User: The target is an SMI1/KNR4 family protein from Streptomycetaceae.

Target sequence: MDTIHLGAAPGTTWALSPLEAEDHLRARFPDLQAGQEHSPTTGKNYVSFYVELAGESRHGAYFERGHLVLDDGDADLWADTAAWFLGLLPADARAVAMVESSPDSVRTIPPGADTAQVREILQSLLDVV

Starting minibinder: MKIIEIKKNGNLYIVKPEDDRVYVIFRPKKYGFVFVYIVDAKTGKIVFRELLQSYDEVEDLLR

The two are predicted to dock like this:
Amino acid sequence: MDTIHLGAAPGTTWALSPLEAEDHLRARFPDLQAGQEHSPTTGKNYVSFYVELAGESRHGAYFERGHLVLDDGDADLWADTAAWFLGLLPADARAVAMVESSPDSVRTIPPGADTAQVREILQSLLDVV
Amino acid sequence: MKIIEIKKNGNLYIVKPEDDRVYVIFRPKKYGFVFVYIVDAKTGKIVFRELLQSYDEVEDLLR
Repeated sequence: MDTIHLGAAPGTTWALSPLEAEDHLRARFPDLQAGQEHSPTTGKNYVSFYVELAGESRHGAYFERGHLVLDDGDADLWADTAAWFLGLLPADARAVAMVESSPDSVRTIPPGADTAQVREILQSLLDVV
Repeated sequence: MKIIEIKKNGNLYIVKPEDDRVYVIFRPKKYGFVFVYIVDAKTGKIVFRELLQSYDEVEDLLR
């Protein structure tokens, strides 16, 4: 189990707000539990959310200017949600992926990446230990 | 947050804030990314995660 981070590419930001992200998450996941919060370190707005995946409640967070946290999972668990979320972004938005178990590895995610492509990228990061 | 002490431990910066119920870890990564963890000092569990997208954001936090 690991924590997956998706972020705006260096020098860029994502315009999608935490409020907009919450609306999309609620539309996709009818049983979503979510709340808008402020980062205790930076003061950034973020949405903290729980989605039911594979029969269990899984935590994530989306921070303003472009950072998605997907907790306690793996590539198989999160790839579909990650690909869907990246699809909410404008076509020119650029994304990178990182995992906490492989702190020195960063992979780019191609614009328009589907679930299989996202899964492969996340799995490659998870396999580096 | 108000910071009392900063220590470097390998690649990590361990920050002791005035609130002694937690400590904060900064973990720099490639391309200017920094992982930030707030850790419960009693249990050692991570209670908050954030990714900073430039080292400048770390300097701002530490001022």

Where is the site?

Advisor: It spans several target strands and nearby loops, including Pro40 to Thr42 and the stretch around Pro103. All structures and changes in binding here come from computation, not experiment. Each mutant is compared with its parent, the best binder so far.

User: What does Tyr37→Phe do? This tyrosine, in binder strand 4, rests against target Glu100.

Advisor: The mutant ranks level with the parent and is not kept. Phenylalanine still meets Glu100, suggesting that the hydroxyl adds little here.

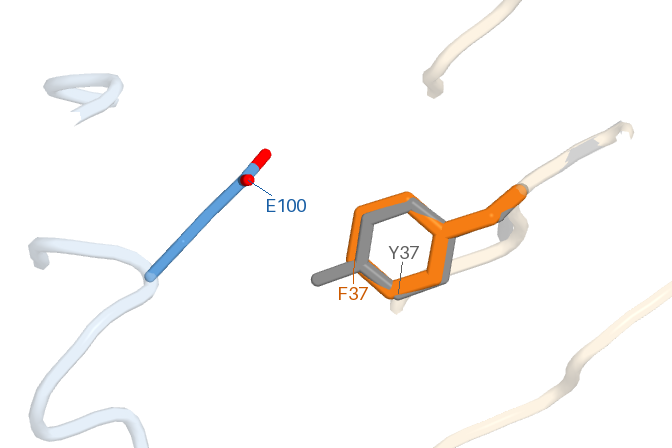
Tyr37→Phe, with the old side chain in gray, the new one in orange and target Glu100 in blue. These views use one predicted model apiece and draw its polar contacts as dashes; the text counts only contacts that most of the models share.

User: And Glu50→Tyr, in strand 5? The glutamate hydrogen-bonds to target Ser39, Thr41 and Thr42 and touches Phe63.

Advisor: The calculation strongly disfavors it and cannot place the binder reliably. A bulky phenol probably cannot reproduce the hydrogen bonds that a compact carboxylate makes among these polar residues.

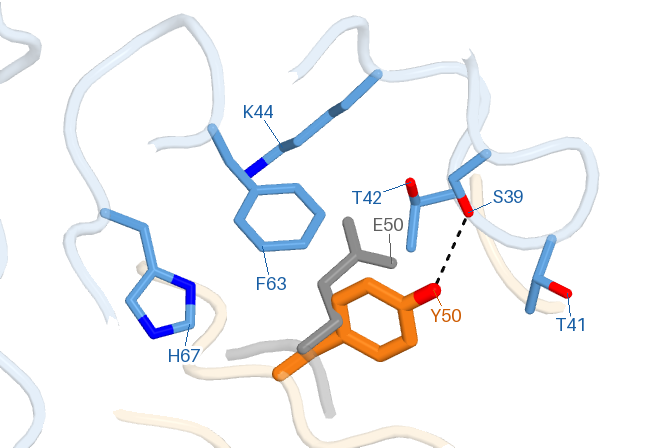
Glu50→Tyr among target Ser39, Thr41, Thr42 and Phe63.

User: What about Lys45→Ile, at a loop position with no lasting target contact?

Advisor: Predicted binding is essentially unchanged, so the parent stays. Isoleucine does not engage the target either, which likely explains the indifference.

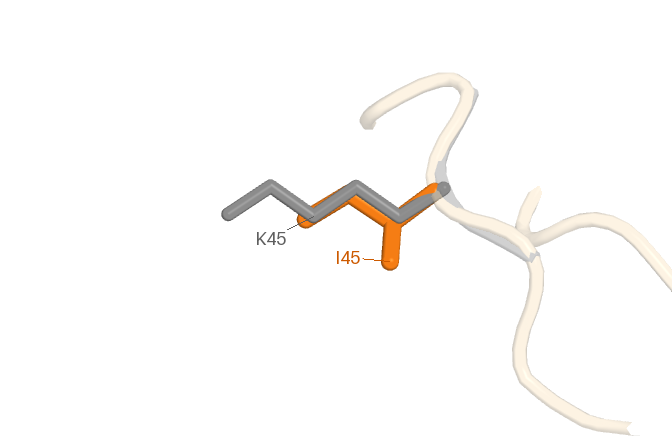
Lys45→Ile, with no target residue near enough to draw.

User: Binder Leu61, in the helix, leans on target Thr41 and Thr42. How does Leu61→Ile fare?

Advisor: It scores far above the parent and replaces it. Isoleucine touches the same threonines, so the contacts do not explain the gain. Branching closer to the backbone may fit this loop more snugly.

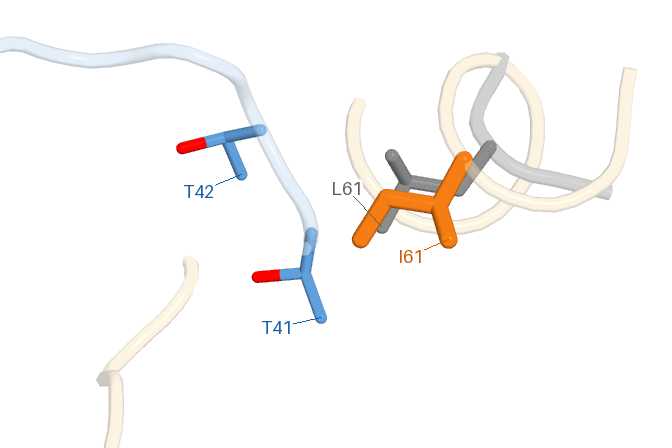
Leu61→Ile beside target Thr41 and Thr42.

User: What of Arg27→Pro, where the strand 3 arginine lies against target Pro103?

Advisor: This is a poorer predicted binder. Proline makes no steady target contact, and binder Ile61 loses target Thr42, although binder Lys29 gains a salt bridge to target Asp104. Proline lacks a backbone amide hydrogen and may distort the strand.

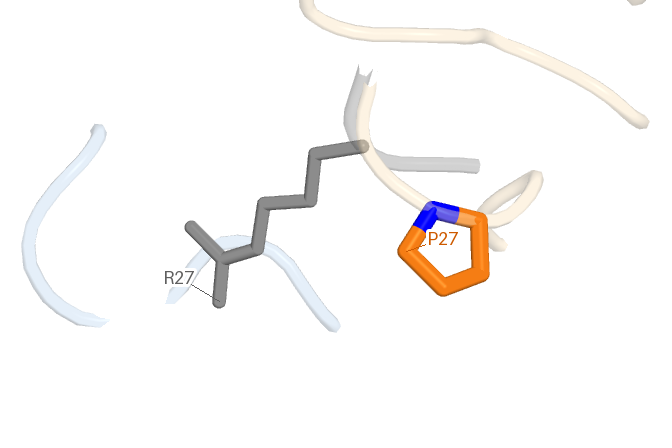
Arg27→Pro, with the old binder overlaid on the new pose and no target residue in range.

User: And Lys29→Glu, in the same strand? The lysine touches target Met98 and Pro103, hydrogen-bonding to the latter's backbone.

Advisor: That substitution is expected to hurt. Glutamate still touches Pro103 but loses the hydrogen bond and sits against target Asp104, where the negative charges probably repel.

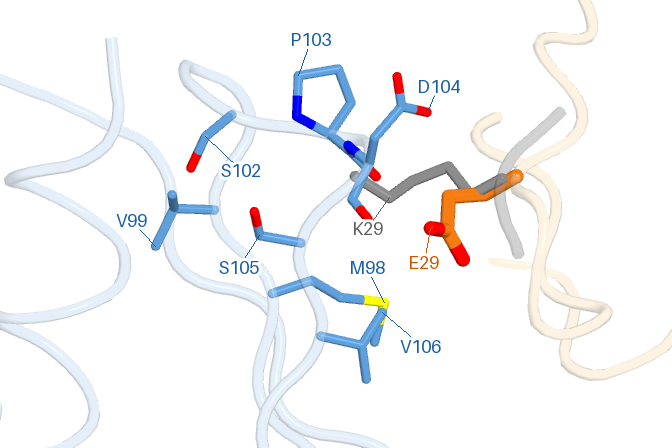
Lys29→Glu near target Met98, Pro103 and Asp104.

User: What does Tyr37→Phe do in the parent carrying Ile61? The tyrosine still contacts target Glu100.

Advisor: Here it ranks better and is carried forward. The ring stays on Glu100, while binder Val36 and Gln53 lose contacts with target Thr41 and Gly66, respectively. None of that explains the gain, and given the earlier tie, the benefit may depend on the background.

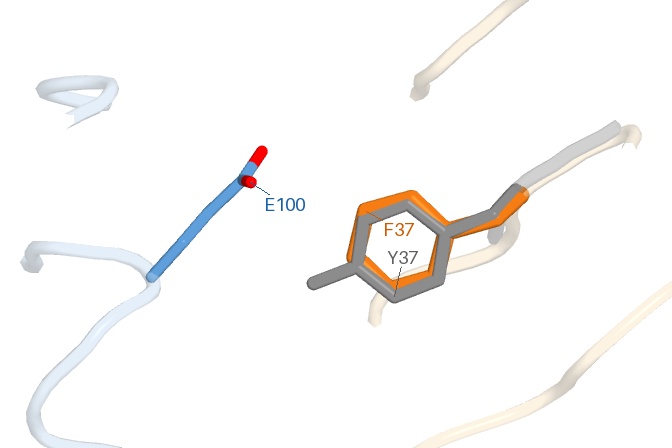
Tyr37→Phe next to target Glu100.

User: Binder Arg49, in strand 5, touches target Val69 and forms salt bridges with Asp71 and Glu100. What happens with Arg49→Lys?

Advisor: It scores below the parent. Lysine keeps the salt bridges and adds a hydrogen bond to target Thr3, but no longer meets Val69. Arginine's broader, flat end may offer packing that charge alone does not replace.

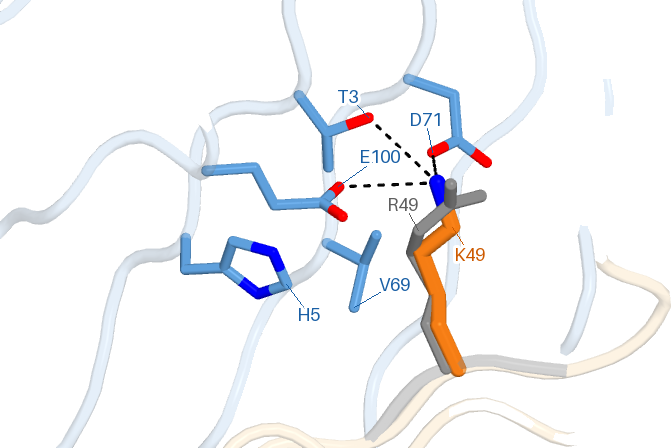
Arg49→Lys with target Thr3, Val69, Asp71 and Glu100.

User: Next door, what about Phe48→Thr? The ring nestles among target Ser39, Pro40, Tyr46 and Phe63.

Advisor: The mutant ranks far worse, and its position on the target is uncertain. Threonine is probably too small and polar to fill a patch lined by proline and aromatic rings.

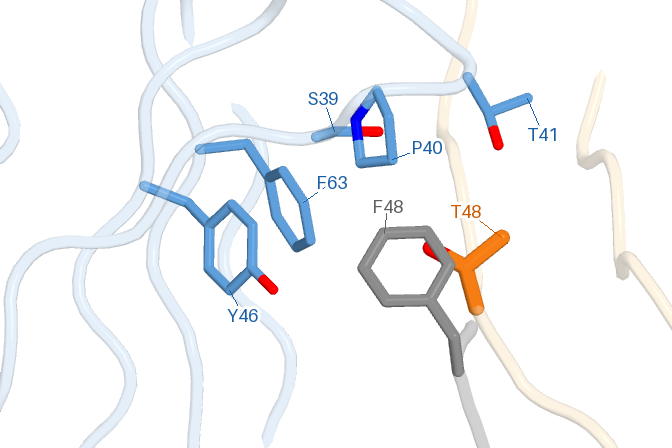
Phe48→Thr amid target Ser39, Pro40, Tyr46 and Phe63.

User: And Ile38→Leu, where the strand 4 isoleucine sits against target Pro40 and Thr41?

Advisor: The calculation disfavors it. Leucine reaches the same residues, so the contacts offer no explanation. Isoleucine's beta branch generally suits strands better, which may matter here.

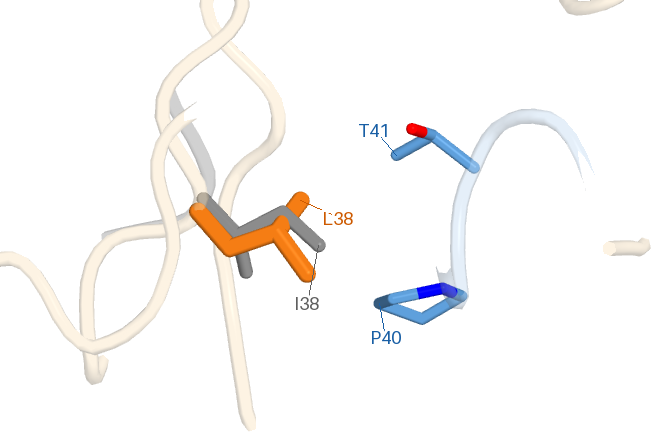
Ile38→Leu against target Pro40 and Thr41.

User: How about Tyr23→Leu + Lys29→Asn, both in strand 3? The tyrosine has no steady target contact; the lysine touches target Met98 and Pro103 and hydrogen-bonds to the backbone of Ser102 and Pro103.

Advisor: This mutant is a better predicted binder and becomes the parent. Binder Leu23 stays off the target, while Asn29 keeps the bond to Pro103 and lies against target Asp104. That aspartate also gains a salt bridge with binder Arg27, a backbone hydrogen bond with Lys30 and packing from Tyr31. Closer engagement of this target loop is a plausible cause, but neither substitution can take the credit alone.

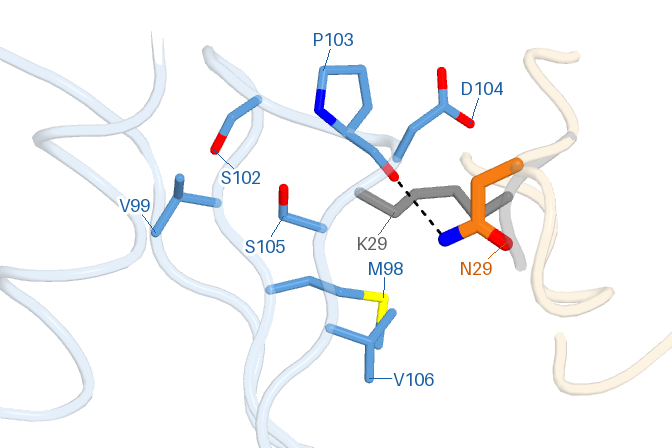
Lys29→Asn near target Met98, Ser102, Pro103 and Asp104.

User: What does Phe26→Glu do? This strand 3 ring has no regular contact with the target.

Advisor: It falls far below the parent. Glutamate finds no target partner either, while binder Arg27 loses target Pro103 and binder Phe33 loses target Val106. The ring may support the binder's own fold, a role that a charged group would fill poorly.

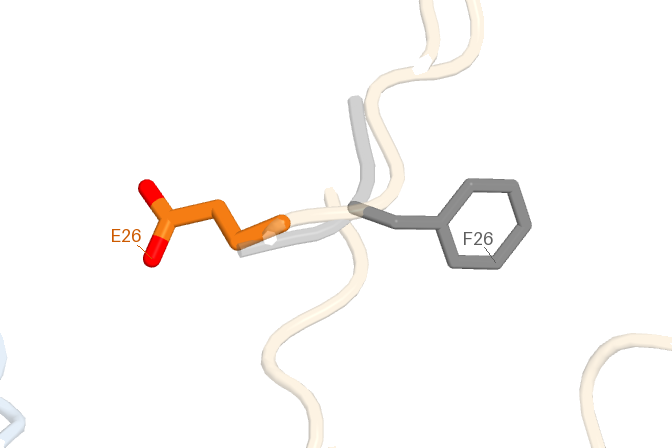
Phe26→Glu, with no target residue close enough to show.

User: And Arg49→Lys in this parent? The arginine now hydrogen-bonds to target Thr3, besides contacting Val69, Asp71 and Glu100.

Advisor: The two rank about equally, so arginine stays. Lysine retains the hydrogen bond and salt bridges but gives up packing against Thr3 and Val69. That packing seems to matter only in some backgrounds, though lysine brings no gain in either parent.

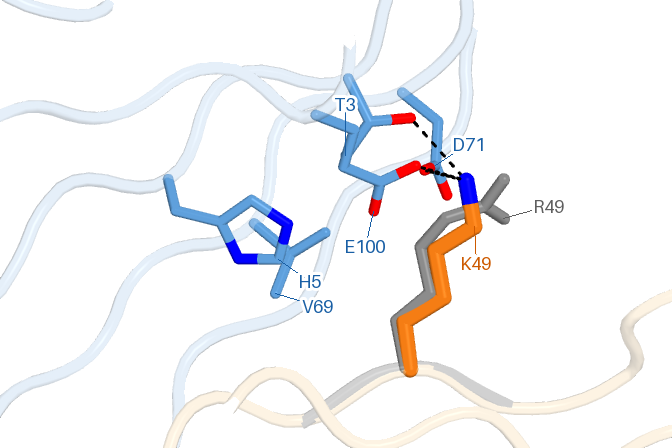
Arg49→Lys facing target Thr3, Val69, Asp71 and Glu100.

User: What about Phe48→Thr here, with the ring still among target Ser39, Pro40, Tyr46 and Phe63?

Advisor: Again it is a far poorer predicted binder. Threonine only grazes Tyr46. Binder Ile38 also loses target Pro40, binder Glu50 its hydrogen bond to target Thr41, and binder Glu57 its salt bridge to target Lys44. The ring appears to anchor this whole side of the interface.

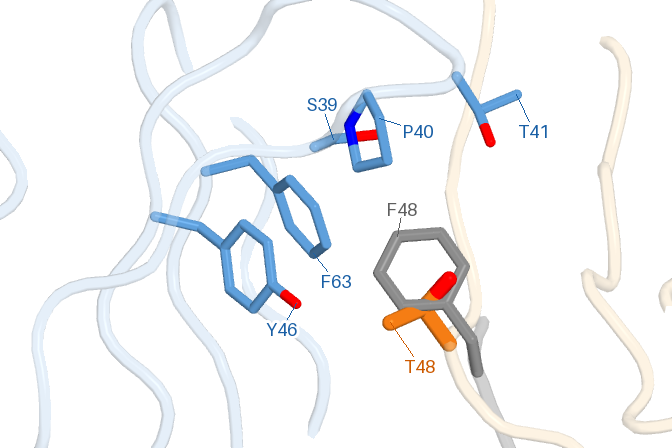
Phe48→Thr with target Ser39, Pro40, Thr41, Tyr46 and Phe63.

User: Binder Pro28, in strand 3, just brushes target Asp104. What comes of Pro28→Leu?

Advisor: The calculation has no real preference, and proline is retained. Leucine also only skims Asp104, so this side chain probably contributes little to the interface.

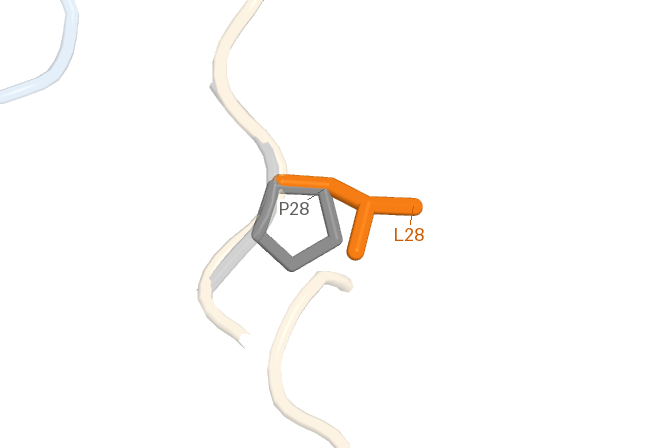
Pro28→Leu, with no target residue within drawing range.

User: And Asn29→Lys + Ile38→Leu? The asparagine bonds to the backbone of target Pro103 and touches Asp104; the isoleucine meets target Pro40 and Thr41.

Advisor: Together they are expected to hurt considerably. Binder Leu38 keeps those partners, but Lys29 has no steady hold on the target. Binder Arg27 loses Pro103 and its salt bridge to Asp104, and binder Lys30 loses its backbone bond to Asp104. A looser grip on that loop likely contributes, though Ile38→Leu is disfavored alone in an earlier parent and may share the blame.

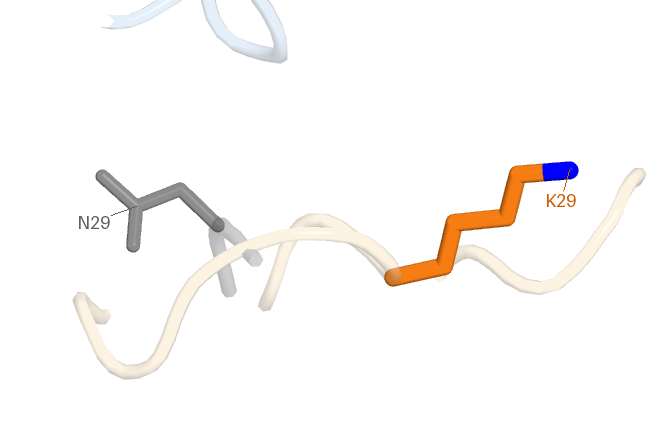
Asn29→Lys, with the old binder superimposed on the new pose and no target residue near enough to draw.

User: Which design ranks best overall?

Advisor: The one carrying Tyr23→Leu + Lys29→Asn + Tyr37→Phe + Leu61→Ile. It scores far above the start, with a confidently predicted interface.

Its sequence: MKIIEIKKNGNLYIVKPEDDRVLVIFRPNKYGFVFVFIVDAKTGKIVFRELLQSYDEVEDILR

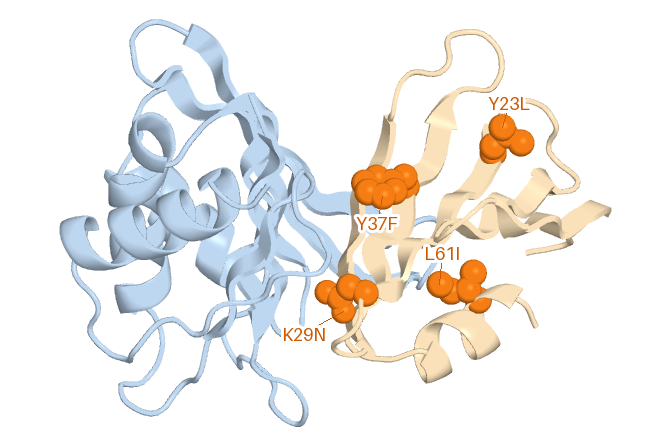
The final complex, with the target pale blue, the binder pale orange and side chains that differ from the start as orange spheres.

User: What does this target want from a binder?

Advisor: Around target Ser39 to Thr42, the predictions favor an aromatic ring at binder position 48, a hydrogen-bonding carboxylate at 50, and isoleucine over leucine at 38 and 61. Opposite target Asp71 and Glu100 they favor a positive side chain at binder position 49, with arginine matching or beating lysine. Phenylalanine likewise matches or beats tyrosine at 37.

At target Pro103 and Asp104, they favor binder Arg27 and a neutral hydrogen-bond donor, Asn29, the latter seen only together with Leu23. Binder Phe33, Phe35 and Leu51 cover the surface around target Met98, though no mutant tests them.

The predictions argue against a small polar residue at binder position 48, tyrosine at 50, proline at 27, a negative charge at 29, and trading Phe26 for an acid, even though that ring makes no steady target contact in the best design.